# Side-chain swaps in a nanobody against a cupin protein

The target is a cupin domain-containing protein from Phyllobacteriaceae.

Target sequence: MPMILSRSDQKPSPGGTVLFEGGEHGAPVSLFLIDTAKGEGPGLHRHPYPEMWVIHEGAARFVVGDDEHIAGPGDLVLVEACIWHGFKSIGDVRLKATCIHSNGCVIQEFKANLQD

Starting nanobody, numbered sequentially along the chain: QVQLQESGGGLVQAGGSLRLSCAASGRPISGYAMGWFRQAPGKEREFVAAISWSGRITNYADSVKGRFTISRDNAKNTVYLQMNSLKPEDTAVYYCAADELSPYSEDYDYWGQGTQVTVSS

The two are predicted to dock like this:
Amino acid sequence: MPMILSRSDQKPSPGGTVLFEGGEHGAPVSLFLIDTAKGEGPGLHRHPYPEMWVIHEGAARFVVGDDEHIAGPGDLVLVEACIWHGFKSIGDVRLKATCIHSNGCVIQEFKANLQD
Amino acid sequence: QVQLQESGGGLVQAGGSLRLSCAASGRPISGYAMGWFRQAPGKEREFVAAISWSGRITNYADSVKGRFTISRDNAKNTVYLQMNSLKPEDTAVYYCAADELSPYSEDYDYWGQGTQVTVSS
């Protein structure tokens, strides 16, 4: 029997983003269903695996290493493993995107939390 | 939760130099872009200089290019603004700011309380 997680059964974070860790269900990927208000987004963080984005609505300013890029609807974003990155919602409407992590559970490290 | 405290302001004659310091506490600045802004009486706060989290990217307002230098010392958790060839129009309260992501942010996340710089003619 296929697993279907209906939208009404999904449990968003306070900011609206839903996390699905596929490892709990035998899948080797995890998903963030991004739903982020203008001006919001995480600071610099990294993962020991690559992540890919599909932008559905709105616009995001991505910082990847020292580079900055704006991505909008239909754009694909690839962030390689171990590269410091972050994003901020900058459009006039909420940023809606799918972020795919190449791992069954989320592993992340925030740069602001590291001690020197 | 980074907390910022500026120092090094004061009175200086035109043509002189000052170095502003911004001491951070609570969190290491290594994860932050850092910036300096200033506000003169009766004017809006304006961008002065910024430096990326890595230190590799710096950006300056046109009015200060070639005279001011931003730098960071992550081991001391401190950001500096070296101000040379000061002019009376540089008179302002100078604010240090930190952003969790970008030196190009329109609105930085954390702010210091400011230090007064006065340049006499």

Every structure and outcome here is a computer prediction, and none has been tested at the bench.

## G31W

The first variant puts tryptophan in place of the binder's Gly31, in CDR1. The reference, meaning the best design so far, is the starting nanobody, which the model cannot place on the target with confidence. Predicted affinity is lower. The pose remains uncertain, so no contact explains the drop.

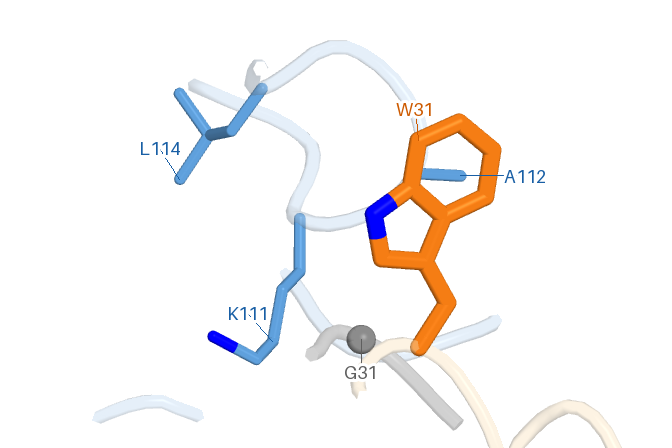
G31W near the target's Lys111, Ala112 and Leu114, with the old side chain in gray, the new one in orange and target residues in blue. Here and below, any dashes link polar atoms that lie close in one sampled model; the text follows the consensus of the predictions, so the two can differ.

## I57Y + S105F

Aromatic rings replace the binder's Ile57 in CDR2 and Ser105 in CDR3, neither of which has a dependable partner. The pair is predicted to diminish binding. The added surface produces no settled pose, and the effects of the two swaps cannot be separated.

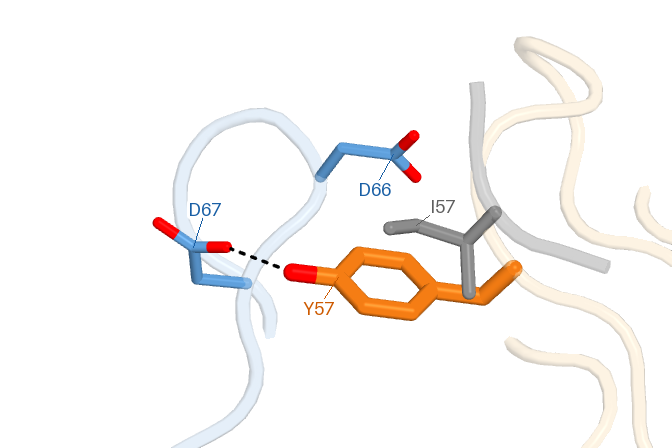
I57Y beside the target's Asp66 and Asp67.

## L101D + Y104Q

Two CDR3 residues without established contacts, Leu101 and Tyr104, become more polar. This variant is less likely to bind, by the model. Its placement is still unreliable, so any cost from losing hydrophobic surface is only a guess.

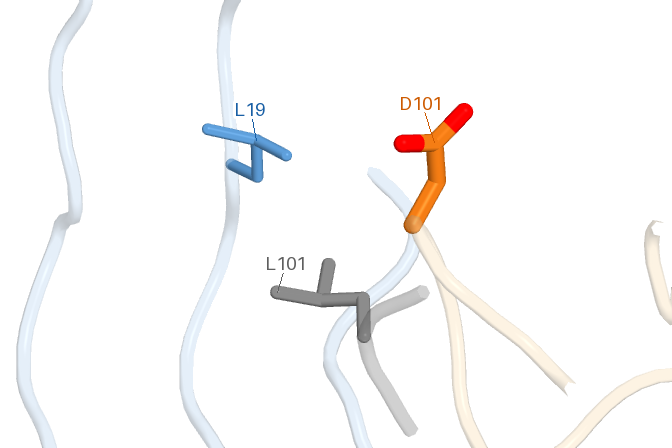
L101D near the target's Leu19, with the old binder laid onto the new pose.

## Y104I

The binder's Tyr104, still without a known partner, changes alone to a branched aliphatic residue. The swap is expected to hurt. No trustworthy complex emerges to show why, and the starting sequence stays the reference.

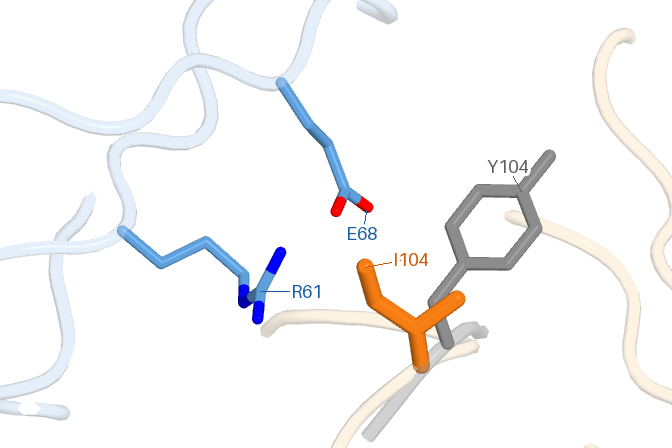
Y104I with the target's Arg61 and Glu68.

## G31A

The binder's Gly31, which has no reliable contacts, gains a methyl group. Predicted affinity is much higher, and this variant becomes the reference.

A confident pose now appears, with Ala31 resting against the target's helical Lys111 and Ala112. A methyl probably fits a shallow space where tryptophan is too large. Alanine also restricts the backbone more than glycine does, which may steady CDR1.

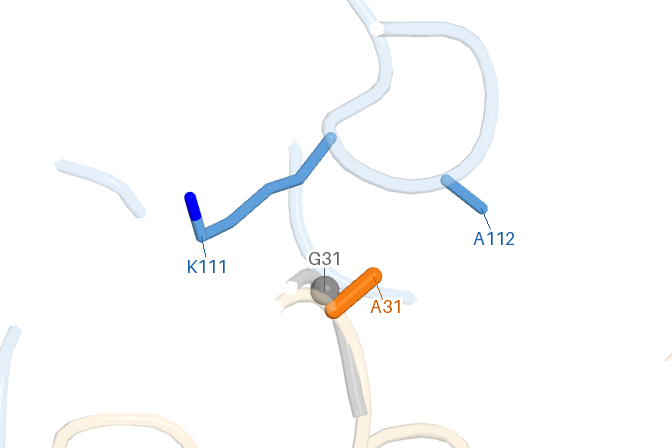
G31A next to the target's Lys111 and Ala112.

## P28G + D99S

In CDR1, Pro28 grazes the target's Ala112, Leu114 and Asp116. In CDR3, Asp99 forms a salt bridge with the target's Lys88. Changing them to glycine and serine is predicted to diminish binding sharply.

The model no longer finds a convincing pose. Glycine may loosen CDR1, and serine has no charge to offer the lysine; either could be responsible.

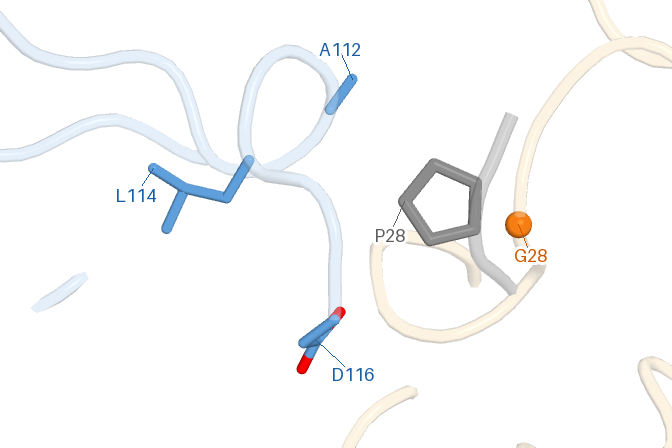
P28G with the target's Ala112, Leu114 and Asp116.

## R56G + E100P

The binder's Arg56, in CDR2, lies against the target's Asp66 and pairs with its charge, while Glu100, in CDR3, brushes the target's Pro42, Gly43 and Leu44. With glycine and proline in their places, the variant is far less likely to bind, by the model.

The pose becomes uncertain. Removing the arginine side chain may cost too much, or proline may distort CDR3.

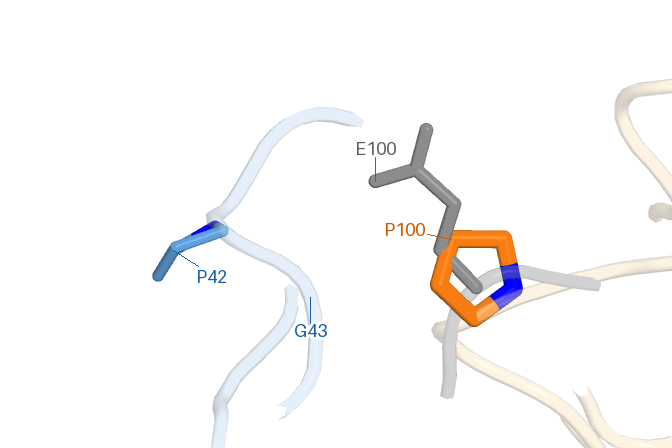
E100P near the target's Pro42 and Gly43, with the variant laid onto the earlier design's pose.

## R56H + E100S + S102D

The binder's Arg56 and Glu100 change again, now along with Ser102, which hydrogen bonds to the target's Glu68. Together the swaps are expected to hurt badly.

The nanobody adopts a different pose. His56 has no lasting partner, Ser100 skims the target's Gln108 and Phe110, and Asp102 lightly touches those residues as well as Ser13 and Pro14. Repulsion between Asp102 and the target's Glu68 could disfavor the former pose, though this variant does not isolate it.

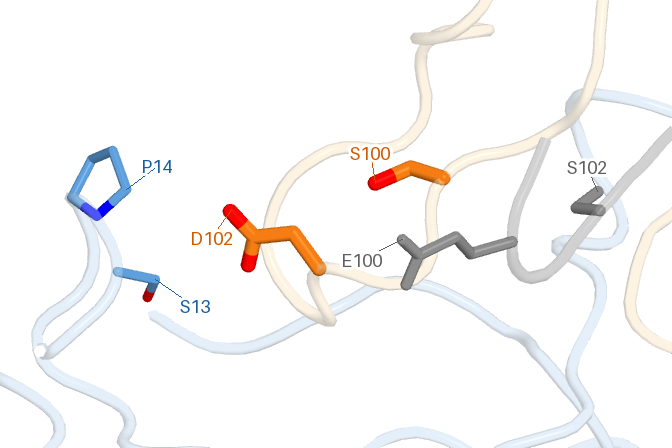
S102D and E100S near the target's Ser13 and Pro14, with the old binder laid onto the new pose.

## S102V

Valine replaces the binder's Ser102, whose hydrogen bond goes to Glu68 on a target strand. Predicted affinity is much lower.

Val102 settles against the target's Arg61 and Val63 and makes a backbone hydrogen bond to Lys88, which the binder's Leu101 now also contacts. However, the serine's bond to Glu68 is gone, and the binder's Tyr104 stops leaning on that glutamate. The extra packing apparently cannot replace a small hydroxyl beside a carboxylate.

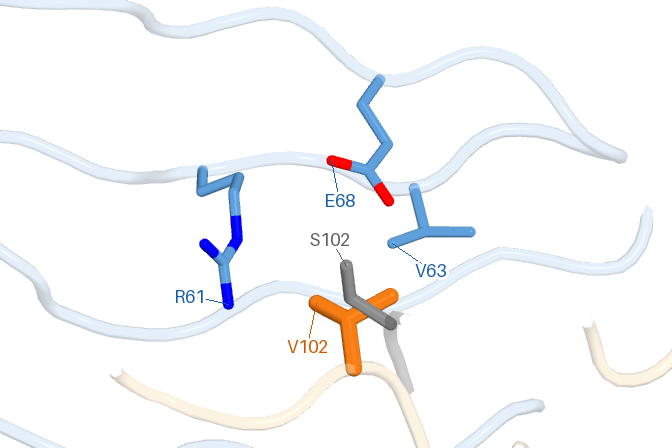
S102V among the target's Arg61, Val63 and Glu68.

## S105A

The binder's Ser105, only loosely in touch with the target's Arg61 and Lys88, loses its hydroxyl. Predicted affinity is essentially unchanged, and the swap is not kept.

Ala105 makes no consistent contact, while the binder's Pro28 moves against the target's Ala112. This serine seems peripheral, unlike Ser102.

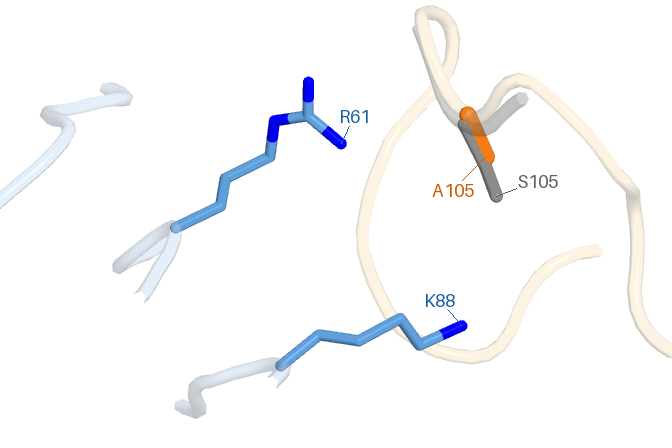
S105A with the target's Arg61 and Lys88.

## S102W + D107Y + D109Y

Three polar CDR3 residues become aromatic. Ser102 bonds to the target's Glu68, Asp107 just reaches the target's Lys88, and Asp109 forms a salt bridge with that lysine. The set is predicted to diminish binding greatly.

No dependable pose survives. Crowding at binder position 102 and the loss of negative charge around the target's Lys88 are both plausible causes.

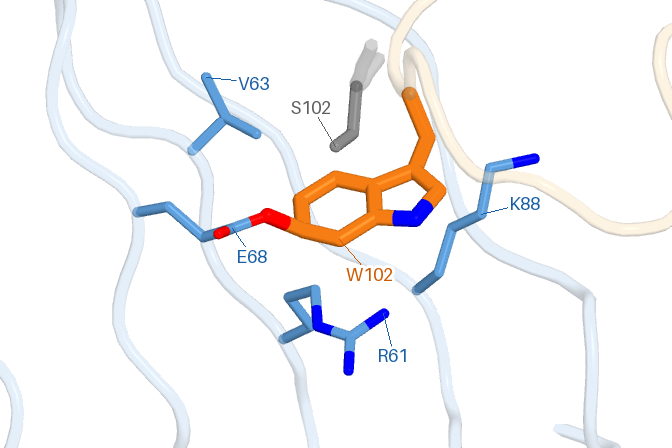
S102W with the target's Arg61, Val63, Glu68 and Lys88.

## A31V + S54H + L101M

The binder's Ala31 sits on the target's Lys111 and Ala112, and Ser54, in CDR2, hydrogen bonds to Asp66. The binder's Leu101 nestles among the target's Gly43, Leu44, Val63, Gly86 and Phe87. Swapping all three makes binding far less likely, by the model.

Confidence in the pose is lost. Valine and histidine add bulk, and methionine is more flexible than leucine. Any of them might spoil a close fit.

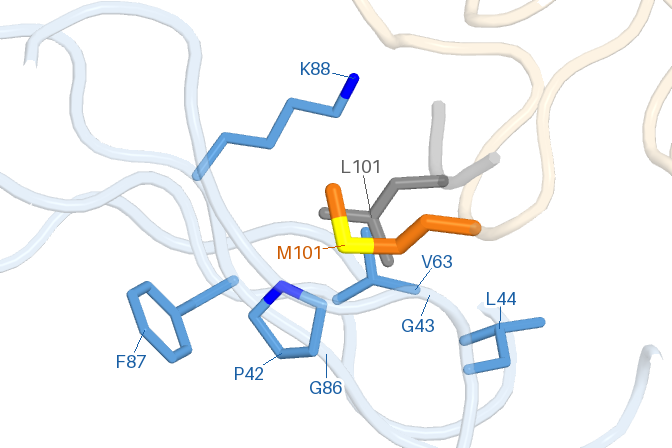
L101M with the target's Pro42, Gly43, Leu44, Val63, Gly86, Phe87 and Lys88.

## P28I + S54R + R56N

Isoleucine replaces the binder's lightly engaged Pro28, while Ser54 and Arg56, both partners of the target's Asp66, become arginine and asparagine. The combination is expected to hurt.

Arg54 takes over the packing and salt bridge with the target's Asp66, Asn56 bonds to that residue's backbone, and Ile28 lies on the target's Asp116. Elsewhere, the binder's Ser30 loses its hydrogen bond to Asp116, Asp109 loses its salt bridge to Lys88, and Leu101 trades the target's Leu44 for Lys88. These wider losses may outweigh the local gains.

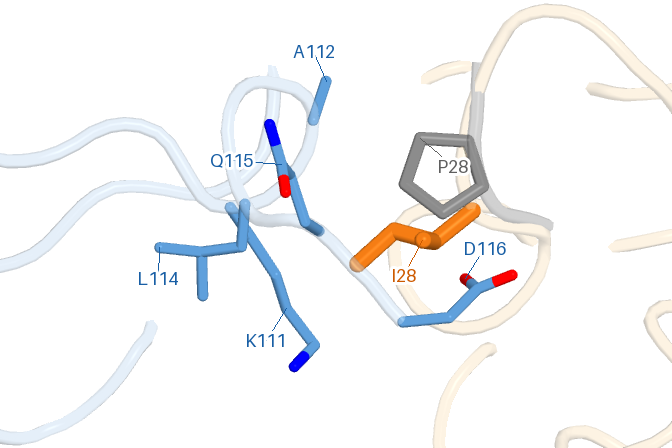
P28I near the target's Lys111, Ala112, Leu114, Gln115 and Asp116.

## A31G + D109T

The binder's Ala31, which meets the target's Lys111 and Ala112, returns to glycine, and Asp109, paired with the target's Lys88, becomes threonine. Predicted affinity falls steeply.

The model again cannot place the nanobody reliably. The starting design also has Gly31 and no clear pose, so the reversion may be enough, leaving the threonine's share unknown.

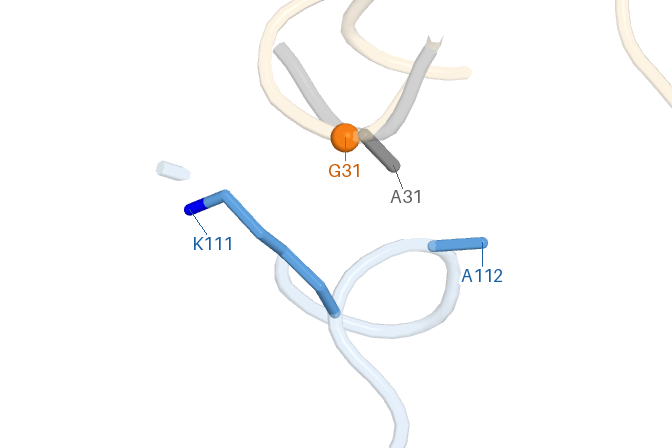
A31G beside the target's Lys111 and Ala112.

## S54D

Aspartate replaces the binder's Ser54, a hydrogen-bond partner of Asp66 in a target loop. This single swap is predicted to diminish binding strongly.

The pose is no longer credible. A hydroxyl can donate a hydrogen bond to a carboxylate, whereas a second carboxylate probably repels it. The pose retained with Arg54 fits that reading.

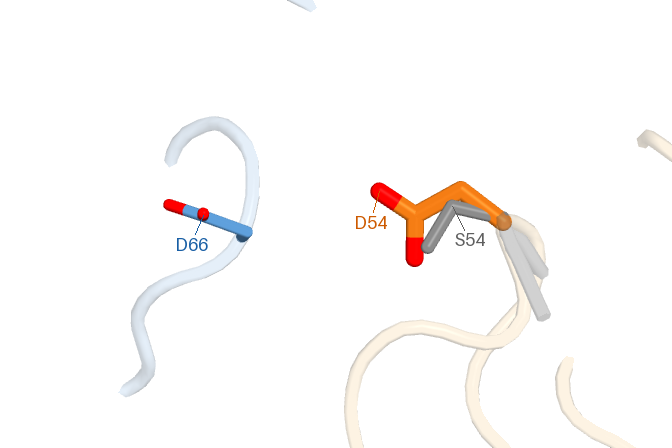
S54D next to the target's Asp66.

## R56Q + Y104H

The binder's Arg56, with its packing and salt bridge to the target's Asp66, becomes glutamine. Tyr104, which leans on the target's Glu68, becomes histidine. The variant is about as likely to bind as the reference, by the model, and is not carried forward.

Gln56 still lies against Asp66, His104 hydrogen bonds to Glu68, and the binder's Leu101 loses contact with the target's Leu44. The salt bridge may be dispensable if packing remains, or the histidine's new bond may offset its loss.

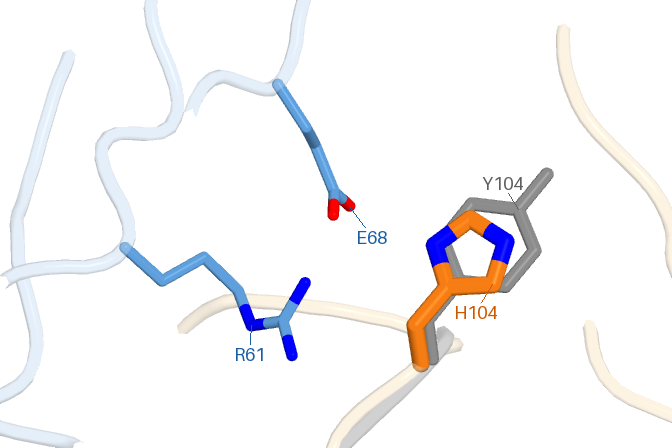
Y104H with the target's Arg61 and Glu68.

## Y32I + E100D + P103V

These binder residues all make only glancing contacts: Tyr32 in CDR1 with the target's Ala112, Glu100 with Pro42, Gly43 and Leu44, and Pro103 in CDR3 with Glu68. The swaps together are predicted to boost binding, and all three enter the reference.

Val103 makes a backbone hydrogen bond to the target's Glu68. Ile32 has no persistent contact, Asp100 brushes the target's Gly43 and Lys88, and the binder's Pro28 now rests on Ala112. Proline lacks a backbone NH, so replacing it may supply a donor for the glutamate, but no swap can be credited alone.

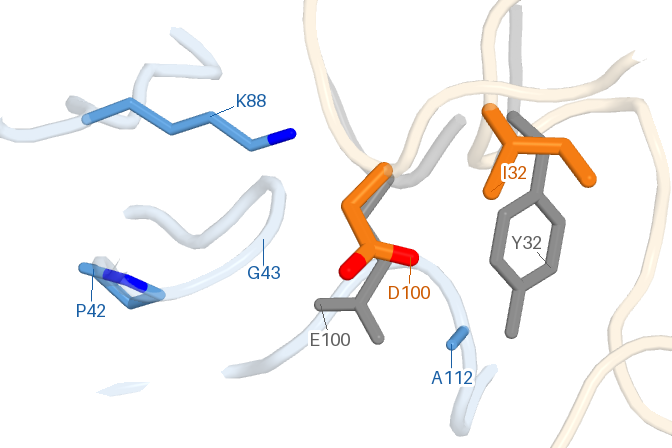
E100D and Y32I with the target's Pro42, Gly43, Lys88 and Ala112.

## S52N + V103I

In CDR2, Ser52 only just meets the target's Asp66, while the binder's Val103 bonds to Glu68 through its backbone. Changing them to asparagine and isoleucine is expected to help, and both swaps are kept.

Asn52 hydrogen bonds to Asp66, and Ile103 preserves the backbone bond. Asparagine's longer reach is a plausible source of the gain, although isoleucine may contribute too.

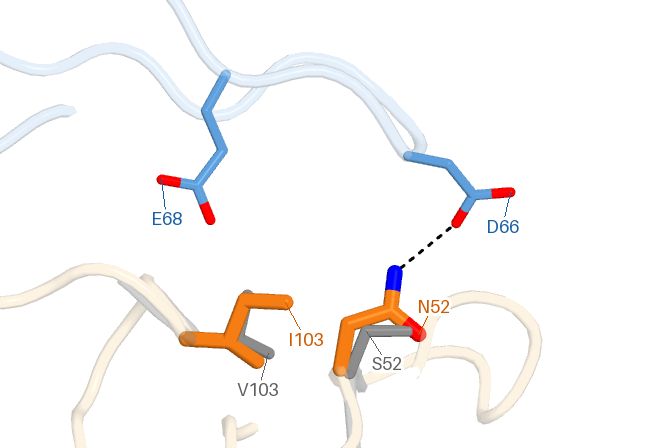
V103I and S52N with the target's Asp66 and Glu68.

## S54D with Asn52 in place

The binder's Ser54 still hydrogen bonds to the target's Asp66, now alongside Asn52, when aspartate replaces it again. Predicted affinity is far lower.

Once more the model finds no secure pose. The neighboring asparagine apparently cannot compensate for placing like charges together.

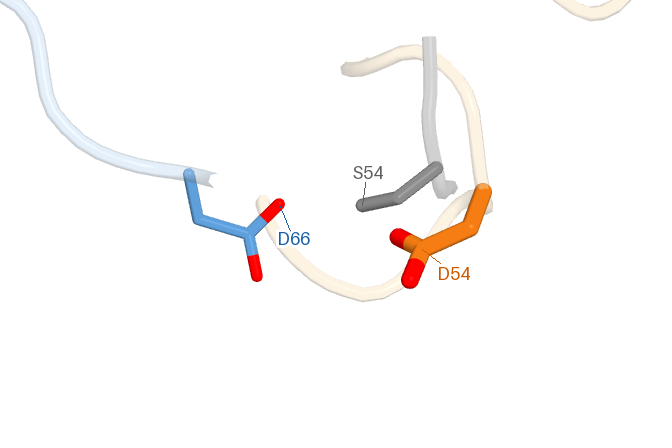
S54D by the target's Asp66, with the variant laid onto the earlier design's pose.

## The resulting design

The best design carries G31A + Y32I + S52N + E100D + P103I. Its predicted affinity is much higher than the starting nanobody's, and its modelled interface is confident.

Final sequence: QVQLQESGGGLVQAGGSLRLSCAASGRPISAIAMGWFRQAPGKEREFVAAINWSGRITNYADSVKGRFTISRDNAKNTVYLQMNSLKPEDTAVYYCAADDLSIYSEDYDYWGQGTQVTVSS

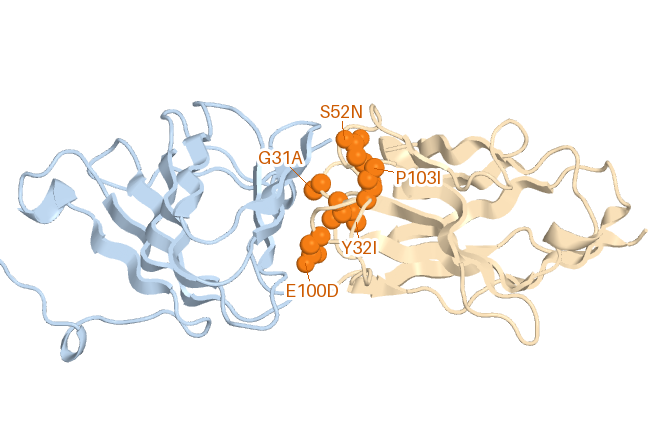
The whole final complex, with the target in pale blue, the binder in pale orange and side chains that differ from the start as orange spheres.

## What the predictions favor

In CDR1, the predictions favor alanine at position 31, against the target's Lys111 and Ala112; both glycine and tryptophan fare worse. The binder's Arg27 and Pro28 also cover Ala112, and Ser30 bonds to the target's Asp116.

In CDR2, they favor hydrogen-bond donors around the target's Asp66, supplied by Asn52, Ser54 and Arg56, with Ile57 packing alongside. Glutamine at 56 appears tolerable, at least together with His104. The binder's Trp53 lies against the target's Leu44, Gly65, Trp84 and Lys111 and bonds to the Gly65 backbone, though it is never varied.

In CDR3, the modelled interface uses Leu101 to fill the nonpolar patch around the target's Leu44, Val63 and Phe87, and Asp99 and Asp109 to pair with the target's Lys88. These change only in combinations, so their individual importance is uncertain. The target's Glu68 appears to suit a small hydroxyl at binder position 102, a free backbone NH at 103 and a ring at 104.

The clearest swaps to avoid, by the model, are aspartate at binder position 54, valine at 102 and anything that removes the small methyl at 31. Added packing does not reliably raise predicted affinity when it displaces the polar partners of the target's charged residues.